# Reading an antibody interface on a DUF1150 family protein

## The surface and the first reference

The binder, an antibody Fv with a VH and a VL chain, covers a compact, mixed patch of its target: the end of one helix, the loop and strand that follow it, a second loop beside them, and a short stretch of a later helix. The target is a DUF1150 family protein from Gammaproteobacteria. Every structure and every outcome described here comes from computation, not from a laboratory measurement, so whether any of these designs really binds is unknown.

Target sequence: MHTIEMALNMLRIGHLIECEIVPSDKKAGAYNVVTIAQQGQGGDRYLVTDDAGRVIECSTSYAKSVATRIGFQDAQIKTTS

Starting design: VH: EVQLVESGGGLVQPGKSLKLSCEASGFTFSFYVMHWVRQAPGRGLESVAYISQDGSEKKYADAVKGRFTVSRDNAKNLLFLQMNILKSEDTAMYYCARAKRYSIYWGQGTMVTVSS VL: DIQMTQSPSSLPASLGDRVTINCQASQDIENYLNWYQQKPGKAPKLLIYYADKLADGVPSRFSGSGSGRDSSFTISSLESEDIGSYYCQQYHDTLPTFGPGTKLEIK

Computed backbone of the complex, before any changes:
């Protein structure tokens, strides 16, 4: 798991390539923000947390704003229903 | 098959200019930050320039600031390094590099020799 | 620029030795530090990221520690394949900088 600040730094140094907005397993109707490191190794995915380390559970629109704050471009963001 | 192919190196006199190119293939180029890194003969690695994914942010080593300009063309999968006012201490192998969390993908490099 | 230093610059060692390489930054870089191995004529290979995290597929004999300005890299039991040059690299700034390198030679 990574805070927004850590995800931003990881994206700026090139460790992250994509961001997914996925349904939350824990809260019906809510979404998580997931950052993805690319390569042939599956499972390189990180849940995004707030500054307190709490996993973000939110609407898709808020989740997209978080992804944009991290620095992902629209082409890098996928929303999964 | 990630590939990075540098070109444009050569022998130049001090005070002259040279433009390096790097052609990227095998990955979505616009998703990655890119670097230029150099290694002088018998010396260690030195970061030269950084450019963000969309080209909006650029950083340079102090030794090249004001003389070198990094740029990219995401539509053509090209990374560039414009090197002006070359000095003998700029003599090095220049690498185009894509940094990832678990690896750096490097090209084979292009040699720049600055000598009178 | 954040200046990085390494010690020692050259390290002759015997197989099975515990090897330690030190790295210092000119300012606080928190845990934003990597360690790379470079074989002659090859691109560098990432061994350690975030100061103490082992990269995937890297043998557990490699480790890193430290934060702030001082970091170290250790090989617990040197193997013949470990010959090469080792670099620390800060990535606290968007322009990463490398240490000058440590050349590891096996006697």
């Amino acid at each position: 798991m990574h805070t927004i600040e850590m995800a931003l730094n990881m994206l700026r140094i090139g460790h992250l390539i994509e961001c997914e907005i996925v349904p939350s397993d824990k809260k019906a109707g809510a979404y998580n923000v997931v950052t993805i490191a690319q390569q042939g190794q599956g499972g390189d995915r990180y849940l995004v947390t707030d500054d307190a380390g709490r996993v973000i559970e939110c609407s898709t629109s808020y989740a997209k704003s978080v992804a944009t704050r991290i620095g992902f471009q629209d082409a890098q963001i996928k929303t999964t229903s | 098959e990630v590939q990075l192919v540098e070109s444009g190196g050569g022998l130049v006199q001090p005070g002259k200019s040279l433009k390096l190119s790097c052609e990227a293939s095998g990955f979505t180029f616009s998703f990655y930050v890119m670097h230029w890194v150099r290694q002088a003969p018998g010396r260690g690695l030195e970061s030269v320039a950084y450019i963000s994914q969309d080209g909006s942010e650029k950083k340079y080593a102090d030794a090249v600031k004001g003389r070198f300009t990094v740029s990219r063309d995401n539509a053509k999968n090209l990374l560039f390094l414009q090197m002006n006012i070359l000095k003998s201490e700029d003599t090095a192998m220049y690498y185009c590099a894509r940094a990832k969390r678990y690896s750096i993908y490097w090209g084979q490099g292009t040699m720049v020799t600055v000598s009178s | 620029d954040i200046q990085m230093t390494q010690s020692p610059s050259s390290l002759p060692a015997s197989l099975g030795d515990r090897v330690t390489i030190n790295c210092q930054a000119s300012q606080d870089i928190e845990n934003y530090l990597n360690w790379y191995q470079q074989k002659p004529g090859k691109a560098p290979k990432l061994l350690i990221y975030y100061a103490d995290k082992l990269a995937d597929g890297v043998p557990s004999r490699f480790s890193g520690s430290g934060s702030g300005r001082d970091s170290s890299f250790t090989i617990s039991s040197l193997e013949s394949e470990d010959i090469g040059s080792y670099y620390c690299q800060q990535y606290h700034d968007t322009l990463p900088t490398f240490g000058p390198g440590t050349k590891l030679e096996i006697k």

Residues are numbered sequentially along each chain shown, not by an antibody numbering scheme. VH or VL marks a binder residue, and target residues are called target residues.

On the target, L11, R12 and I13 end the first helix, G14, H15 and L16 form the loop, and I17 and E18 begin the strand. A37, Q38 and Q39 lie in one neighboring loop, G43 and D44 in another, with Y46 on a strand. Q73, A75 and Q76 complete the patch. It therefore offers a positive charge (R12), a negative one (D44), a histidine (H15), several polar groups and a few greasy spots.

The starting design is the first reference. VH F31 packs against target E18, A75 and Q76, VH Y32 reaches I17 and Q38, and VH E57 forms a salt bridge with R12. VH R101 and VL Y91 both meet H15. Each design below is compared with the reference of the moment, which changes only when a design is predicted to beat it.

## CDR-H1 beside the later helix

The first mutation is VH F31I. In the reference, F31 lays its aromatic ring against target E18, A75 and Q76. Can a branched, greasy side chain without a ring do the same job?

Prediction: the modelled interface deteriorates greatly, and the reference stays. The model gives no reliable placement for I31, so its new contacts cannot be read. A likely reason is the loss of the broad aromatic face that covered this mixed surface.

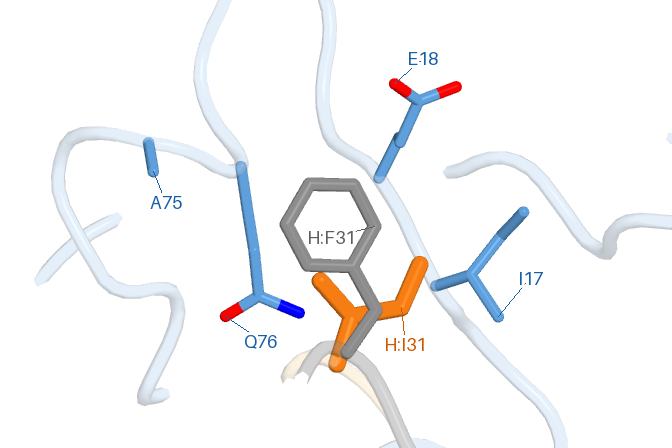
VH F31I laid onto the earlier design's pose, with the old side chain in gray, the new one in orange and target residues I17, E18, A75 and Q76 in blue. In every panel, a dashed line is a polar contact in that particular model; the text goes by what most predictions agree on, which may be fewer bonds.

## CDR-H2 and CDR-H3 around the polar loops

The next design joins two mutations, VH D54Y/Y102S. D54 only grazes target Q73, while Y102 packs against Q39 and D44. What happens when an aromatic ring appears at one position and disappears from the other?

Prediction: this design is expected to bind far more weakly than the reference, which is kept. Neither new side chain is placed with confidence. Serine is too small to replace the surface of a tyrosine, which may matter at 102, but the two mutations came together and the blame cannot be divided.

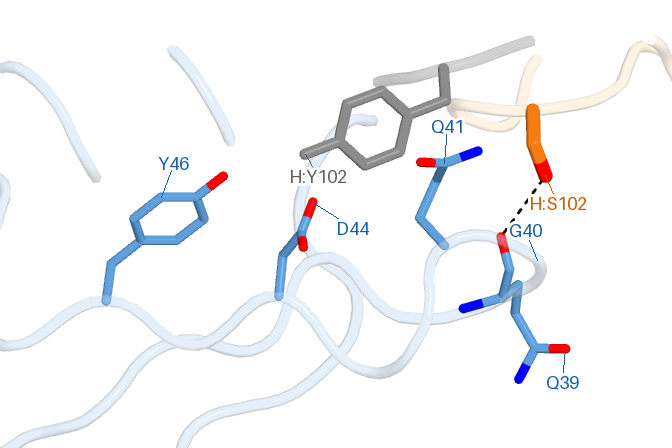
VH Y102S, with target residues Q39, G40, Q41, D44 and Y46.

Another pair follows, one mutation in each chain: VH R101K/VL T94V. VH R101 packs against target H15 and hydrogen-bonds to Y46, and VL T94 packs against R12. The first mutation keeps a positive charge, and the second trades a hydroxyl for a methyl group. Does the pair help?

Prediction: predicted affinity is higher, and this design becomes the reference. K101 keeps the contact with H15 and the hydrogen bond to Y46 and adds packing on A37, while V94 still touches R12 and now reaches I13 as well. Valine's greasier surface plausibly suits I13, though this pair alone cannot show which mutation matters more.

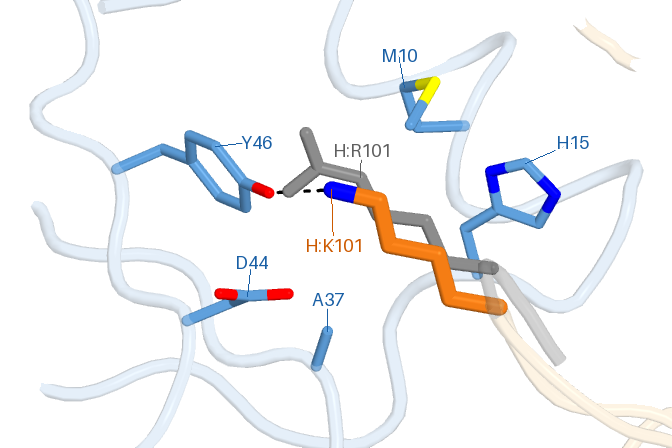
VH R101K, with target residues M10, H15, A37, D44 and Y46.

VH K100E reverses a charge at the neighboring position. In the new reference, K100 comes only loosely near target G14 and Q38. Does the sign of the charge matter where contact is so slight?

Prediction: the modelled interface improves, and K100E is carried forward. E100 itself still makes only slight contact, now near G14, I17 and A37. The gains lie elsewhere: VH T28 and Y32 both hydrogen-bond to target Q39, and VH F31 now packs on I17. These may account for the improvement, but the direct contacts of E100 do not explain it.

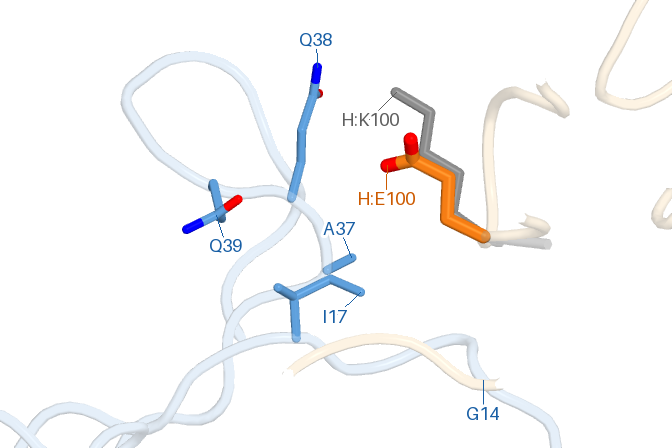
VH K100E, with target residues G14, I17, A37, Q38 and Q39.

One step back along the loop, VH A99L enlarges a small side chain. A99 has no more than a glancing contact with target G14. Would more greasy bulk fill useful space here?

Prediction: predicted affinity is lower, so A99 stays in the reference. L99 touches G14 no better than alanine did. VH Y102 gains packing on Q38, but T28 loses its hydrogen bond to Q39 and Q53 its packing on L11. The extra bulk probably disturbs the surrounding loops without earning a contact of its own.

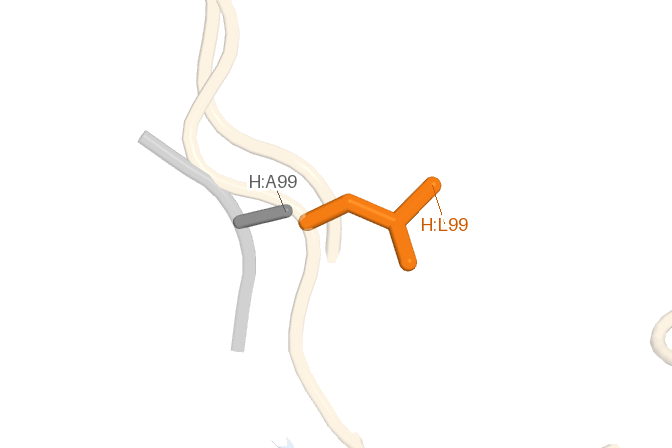
VH A99L, where no target residue lies close enough to be drawn.

## CDR-H1 over the strand and the later helix

VH Y32L removes both a ring and a hydroxyl. In the reference, Y32 packs on target I17 and hydrogen-bonds to Q39. Is greasy contact with I17 enough by itself?

Prediction: the mutant is predicted to bind much more weakly, and Y32 is retained. L32 has no dependable modelled position. Leucine could still offer a greasy surface, but it cannot form a side-chain hydrogen bond, which is a likely part of the loss.

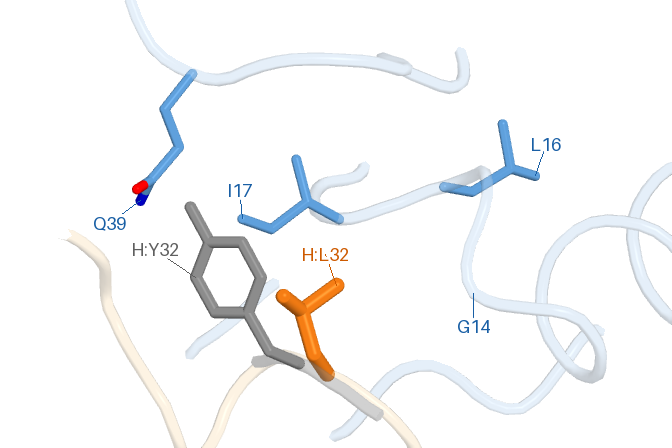
VH Y32L, with target residues G14, L16, I17 and Q39.

VH F31Y keeps the ring and adds one hydroxyl. F31 now packs on target I17, E18, Q39, A75 and Q76. With polar groups so close by, is the hydroxyl welcome?

Prediction: predicted affinity falls sharply, and F31 remains. Y31 keeps its packing on I17, E18, A75 and Q76 and even gains a hydrogen bond to the backbone of A75. It loses contact with Q39, and VH Q53 no longer packs on L11. The hydroxyl may cost more in this packed spot than its new bond returns, though the contacts do not fully explain so large a drop.

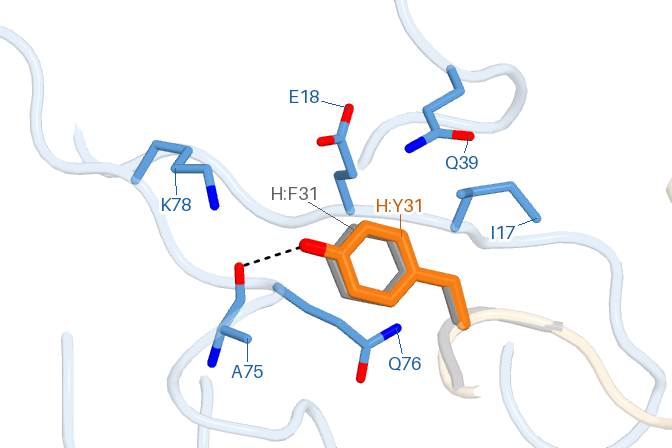
VH F31Y, with target residues I17, E18, Q39, A75, Q76 and K78.

VH F31L tests the same position with a flexible, greasy side chain. The contacts at stake are again target I17, E18, Q39, A75 and Q76. Does leucine preserve what phenylalanine does?

Prediction: the modelled interface is much worse, leaving the reference unchanged. L31 cannot be placed confidently. Like isoleucine, leucine is greasy but has no aromatic ring, which again points to the ring as the probable missing feature.

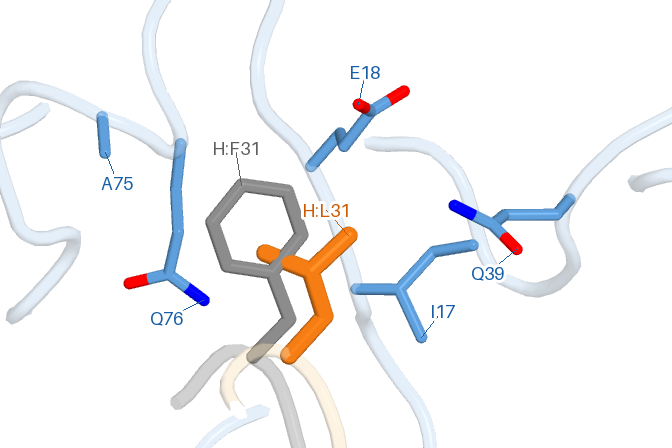
VH F31L, with target residues I17, E18, Q39, A75 and Q76.

## Charge and polarity in all three VH loops

VH K101T swaps a long, charged side chain for a short, neutral one. K101 packs on target H15, hydrogen-bonds to Y46 and forms a salt bridge with D44. Can a small polar group stand in?

Prediction: much weaker binding is expected, so K101 stays. No trustworthy contacts are modelled for T101. Threonine has no positive charge to pair with D44, and that is the most likely reason.

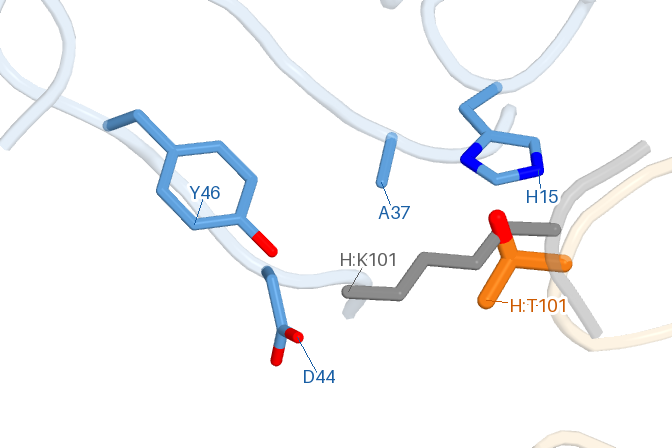
VH K101T, with target residues H15, A37, D44 and Y46.

VH T28D/Y50R changes two loops at once. T28 hydrogen-bonds to target Q39, and the side chain of Y50 hydrogen-bonds to the backbone of R12. What do a new negative charge and a new positive charge do in these places?

Prediction: the computed interface deteriorates badly, and neither mutation is kept. Both new residues lack a confident placement. R50 would bring a positive charge toward the positive R12, a plausible problem, but the design does not reveal how much T28D contributes.

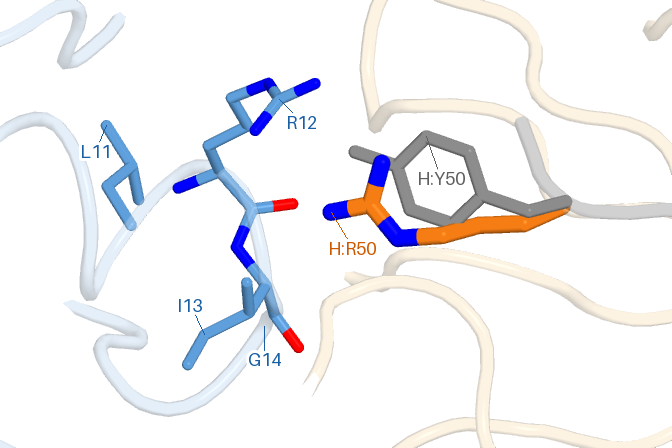
VH Y50R laid onto the earlier design's pose, with target residues L11, R12, I13 and G14.

## Where VH meets G14 and R12

VH V33L adds a little length to a greasy side chain. V33 packs on target G14. Is there room for more?

Prediction: predicted affinity is far lower, and V33 is kept. The model does not settle on a position for L33. Since both residues are greasy, size and shape are the likelier issue: leucine is probably too large for this close approach to glycine.

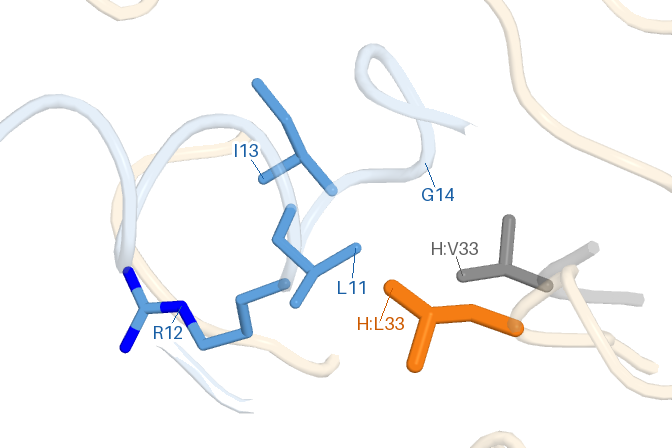
VH V33L, with target residues L11, R12, I13 and G14.

VH E57R reverses a charge in CDR-H2. E57 forms a salt bridge with target R12. What follows when both partners are positive?

Prediction: the design is predicted to bind far more weakly, so E57 remains. R57 has no confidently modelled contacts. The swap removes an attractive charge pair and would set like charges against each other, which is a simple and probable reason.

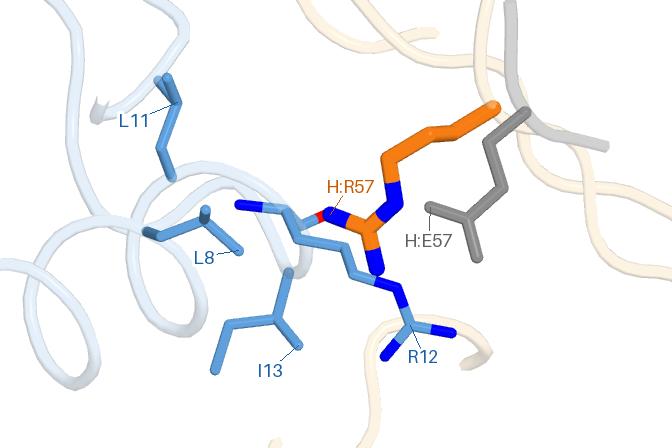
VH E57R laid onto the earlier design's pose, with target residues L8, L11, R12 and I13.

## The VL edge near I13

VL D93W puts a large aromatic residue at the edge of CDR-L3. D93 barely meets target I13. Could tryptophan turn this near miss into real packing?

Prediction: the modelled interface is worse, and D93 stays. W93 touches I13 as slightly as aspartate did, while VH T28 loses its hydrogen bond to Q39. Size alone evidently brings no useful contact here, and the link to the distant T28 is unexplained.

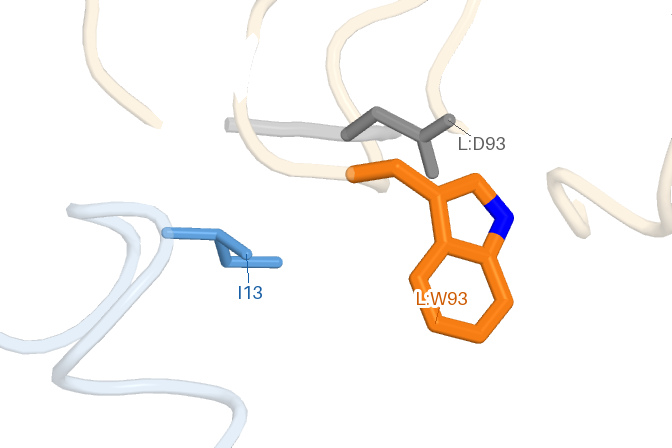
VL D93W, with target residue I13.

## The tip of CDR-H3

VH E100F/K101Y replaces two neighboring charges with two rings. E100 lies loosely near target G14, I17 and A37. K101 packs on H15, pairs with D44 and hydrogen-bonds to Y46. Can aromatic surface compensate for the lost charges?

Prediction: binding is expected to be much weaker, and the reference holds. Neither F100 nor Y101 is placed reliably. Losing the positive charge opposite D44 is a likely contributor, but the effect of E100F cannot be separated from it.

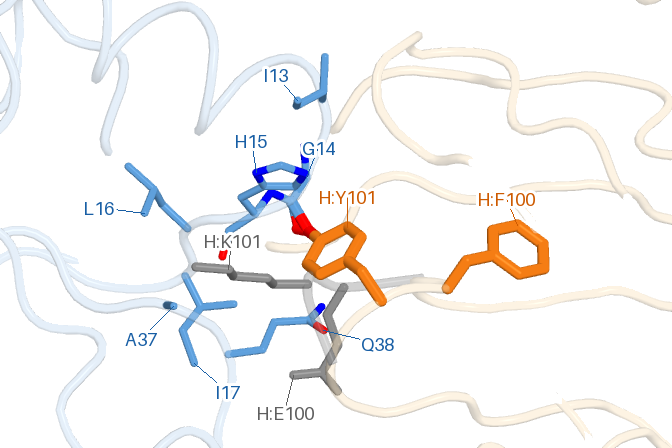
VH K101Y and E100F, with target residues I13, G14, H15, L16, I17, A37 and Q38.

## H15 and R12 from both chains

VL Y91H exchanges one ring for a smaller, more polar one. The backbone of Y91 hydrogen-bonds to target H15, and the residue also packs on it. Does histidine suit a histidine partner?

Prediction: predicted affinity is higher, making Y91H part of the new reference. H91 hydrogen-bonds to H15 but no longer packs on it. VL Y50 now does both. The smaller side chain may leave room for Y50 to join in.

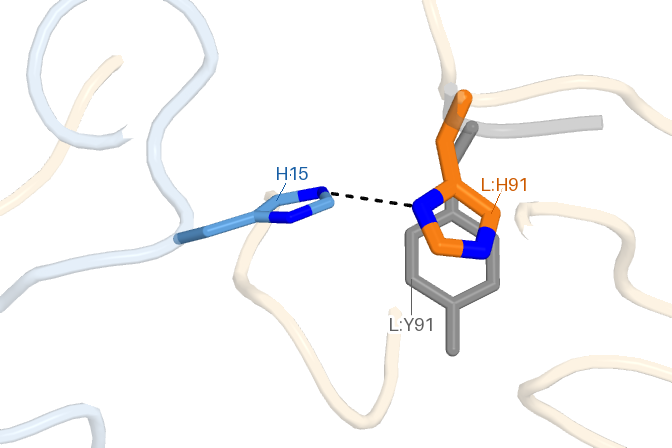
VL Y91H, with target residue H15.

VH E57R returns, this time on the reference that carries VL H91. E57 still forms its salt bridge with target R12. Does the changed VL surface make arginine tolerable?

Prediction: the computed interface again deteriorates greatly, and E57 is kept. This time R57 is placed, close to R12 with the same charge. The whole pose shifts, VH T28 loses its hydrogen bond to Q39, and VH F31 loses its packing on I17 and Q39. Repulsion between the like charges is a reasonable explanation.

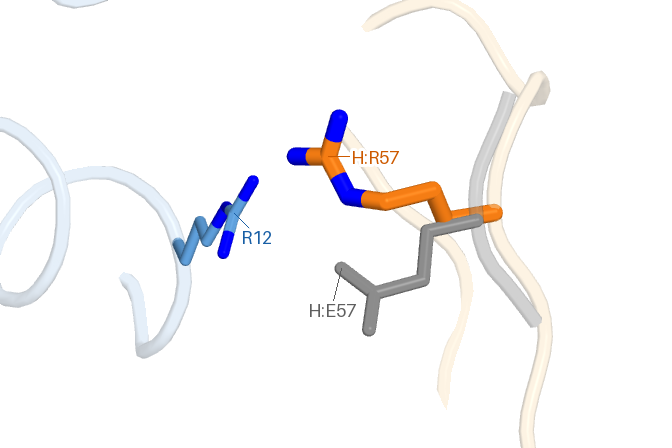
VH E57R on the newer reference, with target residue R12.

VH K101R restores the arginine of the starting design, now in an improved setting. K101 packs on target H15, forms a salt bridge with D44 and hydrogen-bonds to Y46. Is either positive side chain as good as the other?

Prediction: the design is predicted to bind more weakly, so K101 stays. R101 keeps all those contacts, adds a hydrogen bond to H15 and packs on A37. However, VL Y50 loses both its hydrogen bond to H15 and its packing there. The bulkier arginine may crowd Y50 away from their shared partner.

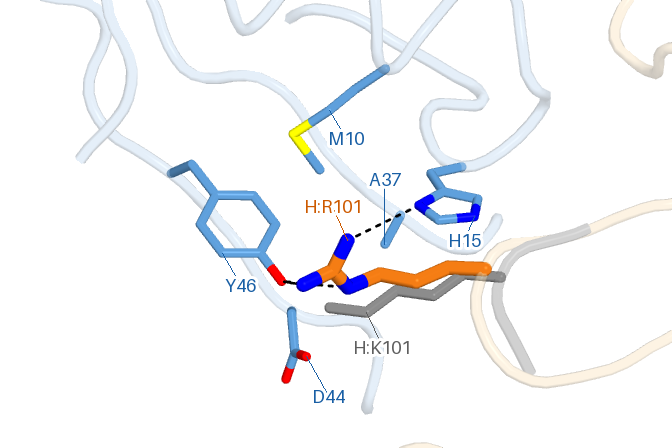
VH K101R, with target residues M10, H15, A37, D44 and Y46.

## The best design as a whole

The best design overall is the reference carrying VH K100E/R101K and VL Y91H/T94V. It is predicted to bind far more tightly than the starting design, with a confidently modelled interface.

Final design: VH: EVQLVESGGGLVQPGKSLKLSCEASGFTFSFYVMHWVRQAPGRGLESVAYISQDGSEKKYADAVKGRFTVSRDNAKNLLFLQMNILKSEDTAMYYCARAEKYSIYWGQGTMVTVSS VL: DIQMTQSPSSLPASLGDRVTINCQASQDIENYLNWYQQKPGKAPKLLIYYADKLADGVPSRFSGSGSGRDSSFTISSLESEDIGSYYCQQHHDVLPTFGPGTKLEIK

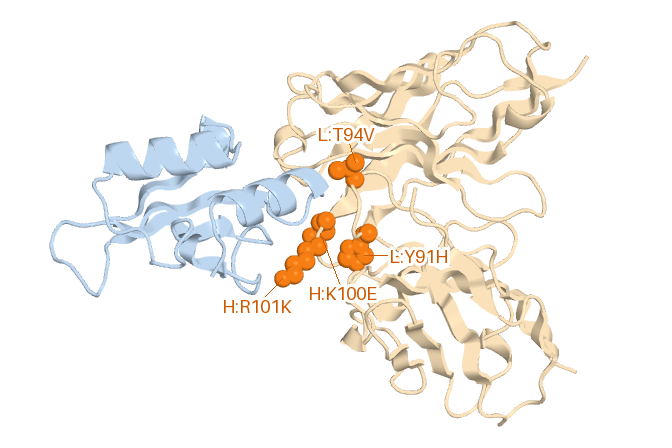
The whole final complex, with the target in pale blue, the binder in pale orange and the side chains that differ from the start as orange spheres.

## What this target wants from a binder

The predictions favor a VH that carries most of the interface, with VL closing around H15, R12 and I13. At VH 31 they favor phenylalanine: isoleucine and leucine lack its ring, tyrosine adds a hydroxyl, and all three fare far worse. VH 32 favors tyrosine over leucine, consistent with a need for both packing on I17 and a hydrogen bond to Q39. Near G14, valine at VH 33 and alanine at VH 99 are preferred to the larger leucine.

Charge deserves equal care. VH 57 favors a negative side chain facing R12, and arginine there fails in two different settings. VH 101 favors lysine, which meets H15, D44 and Y46; threonine is far worse, and arginine, despite its matching charge, is also worse. VH 100 favors glutamate over lysine, although its own contacts do not say why.

In VL, histidine at 91 is favored over tyrosine, apparently because it lets Y50 share H15, and tryptophan at 93 gives no benefit. Valine at VL 94 belongs to a successful pair, so its own value remains unproven. Likewise, the paired failures suggest caution, but no firm rule, about changing VH T28, Y50, D54 or Y102.

In short, the predictions favor matching charges to R12 and D44, keeping the aromatic contacts of CDR-H1, and avoiding bulk that earns no contact of its own.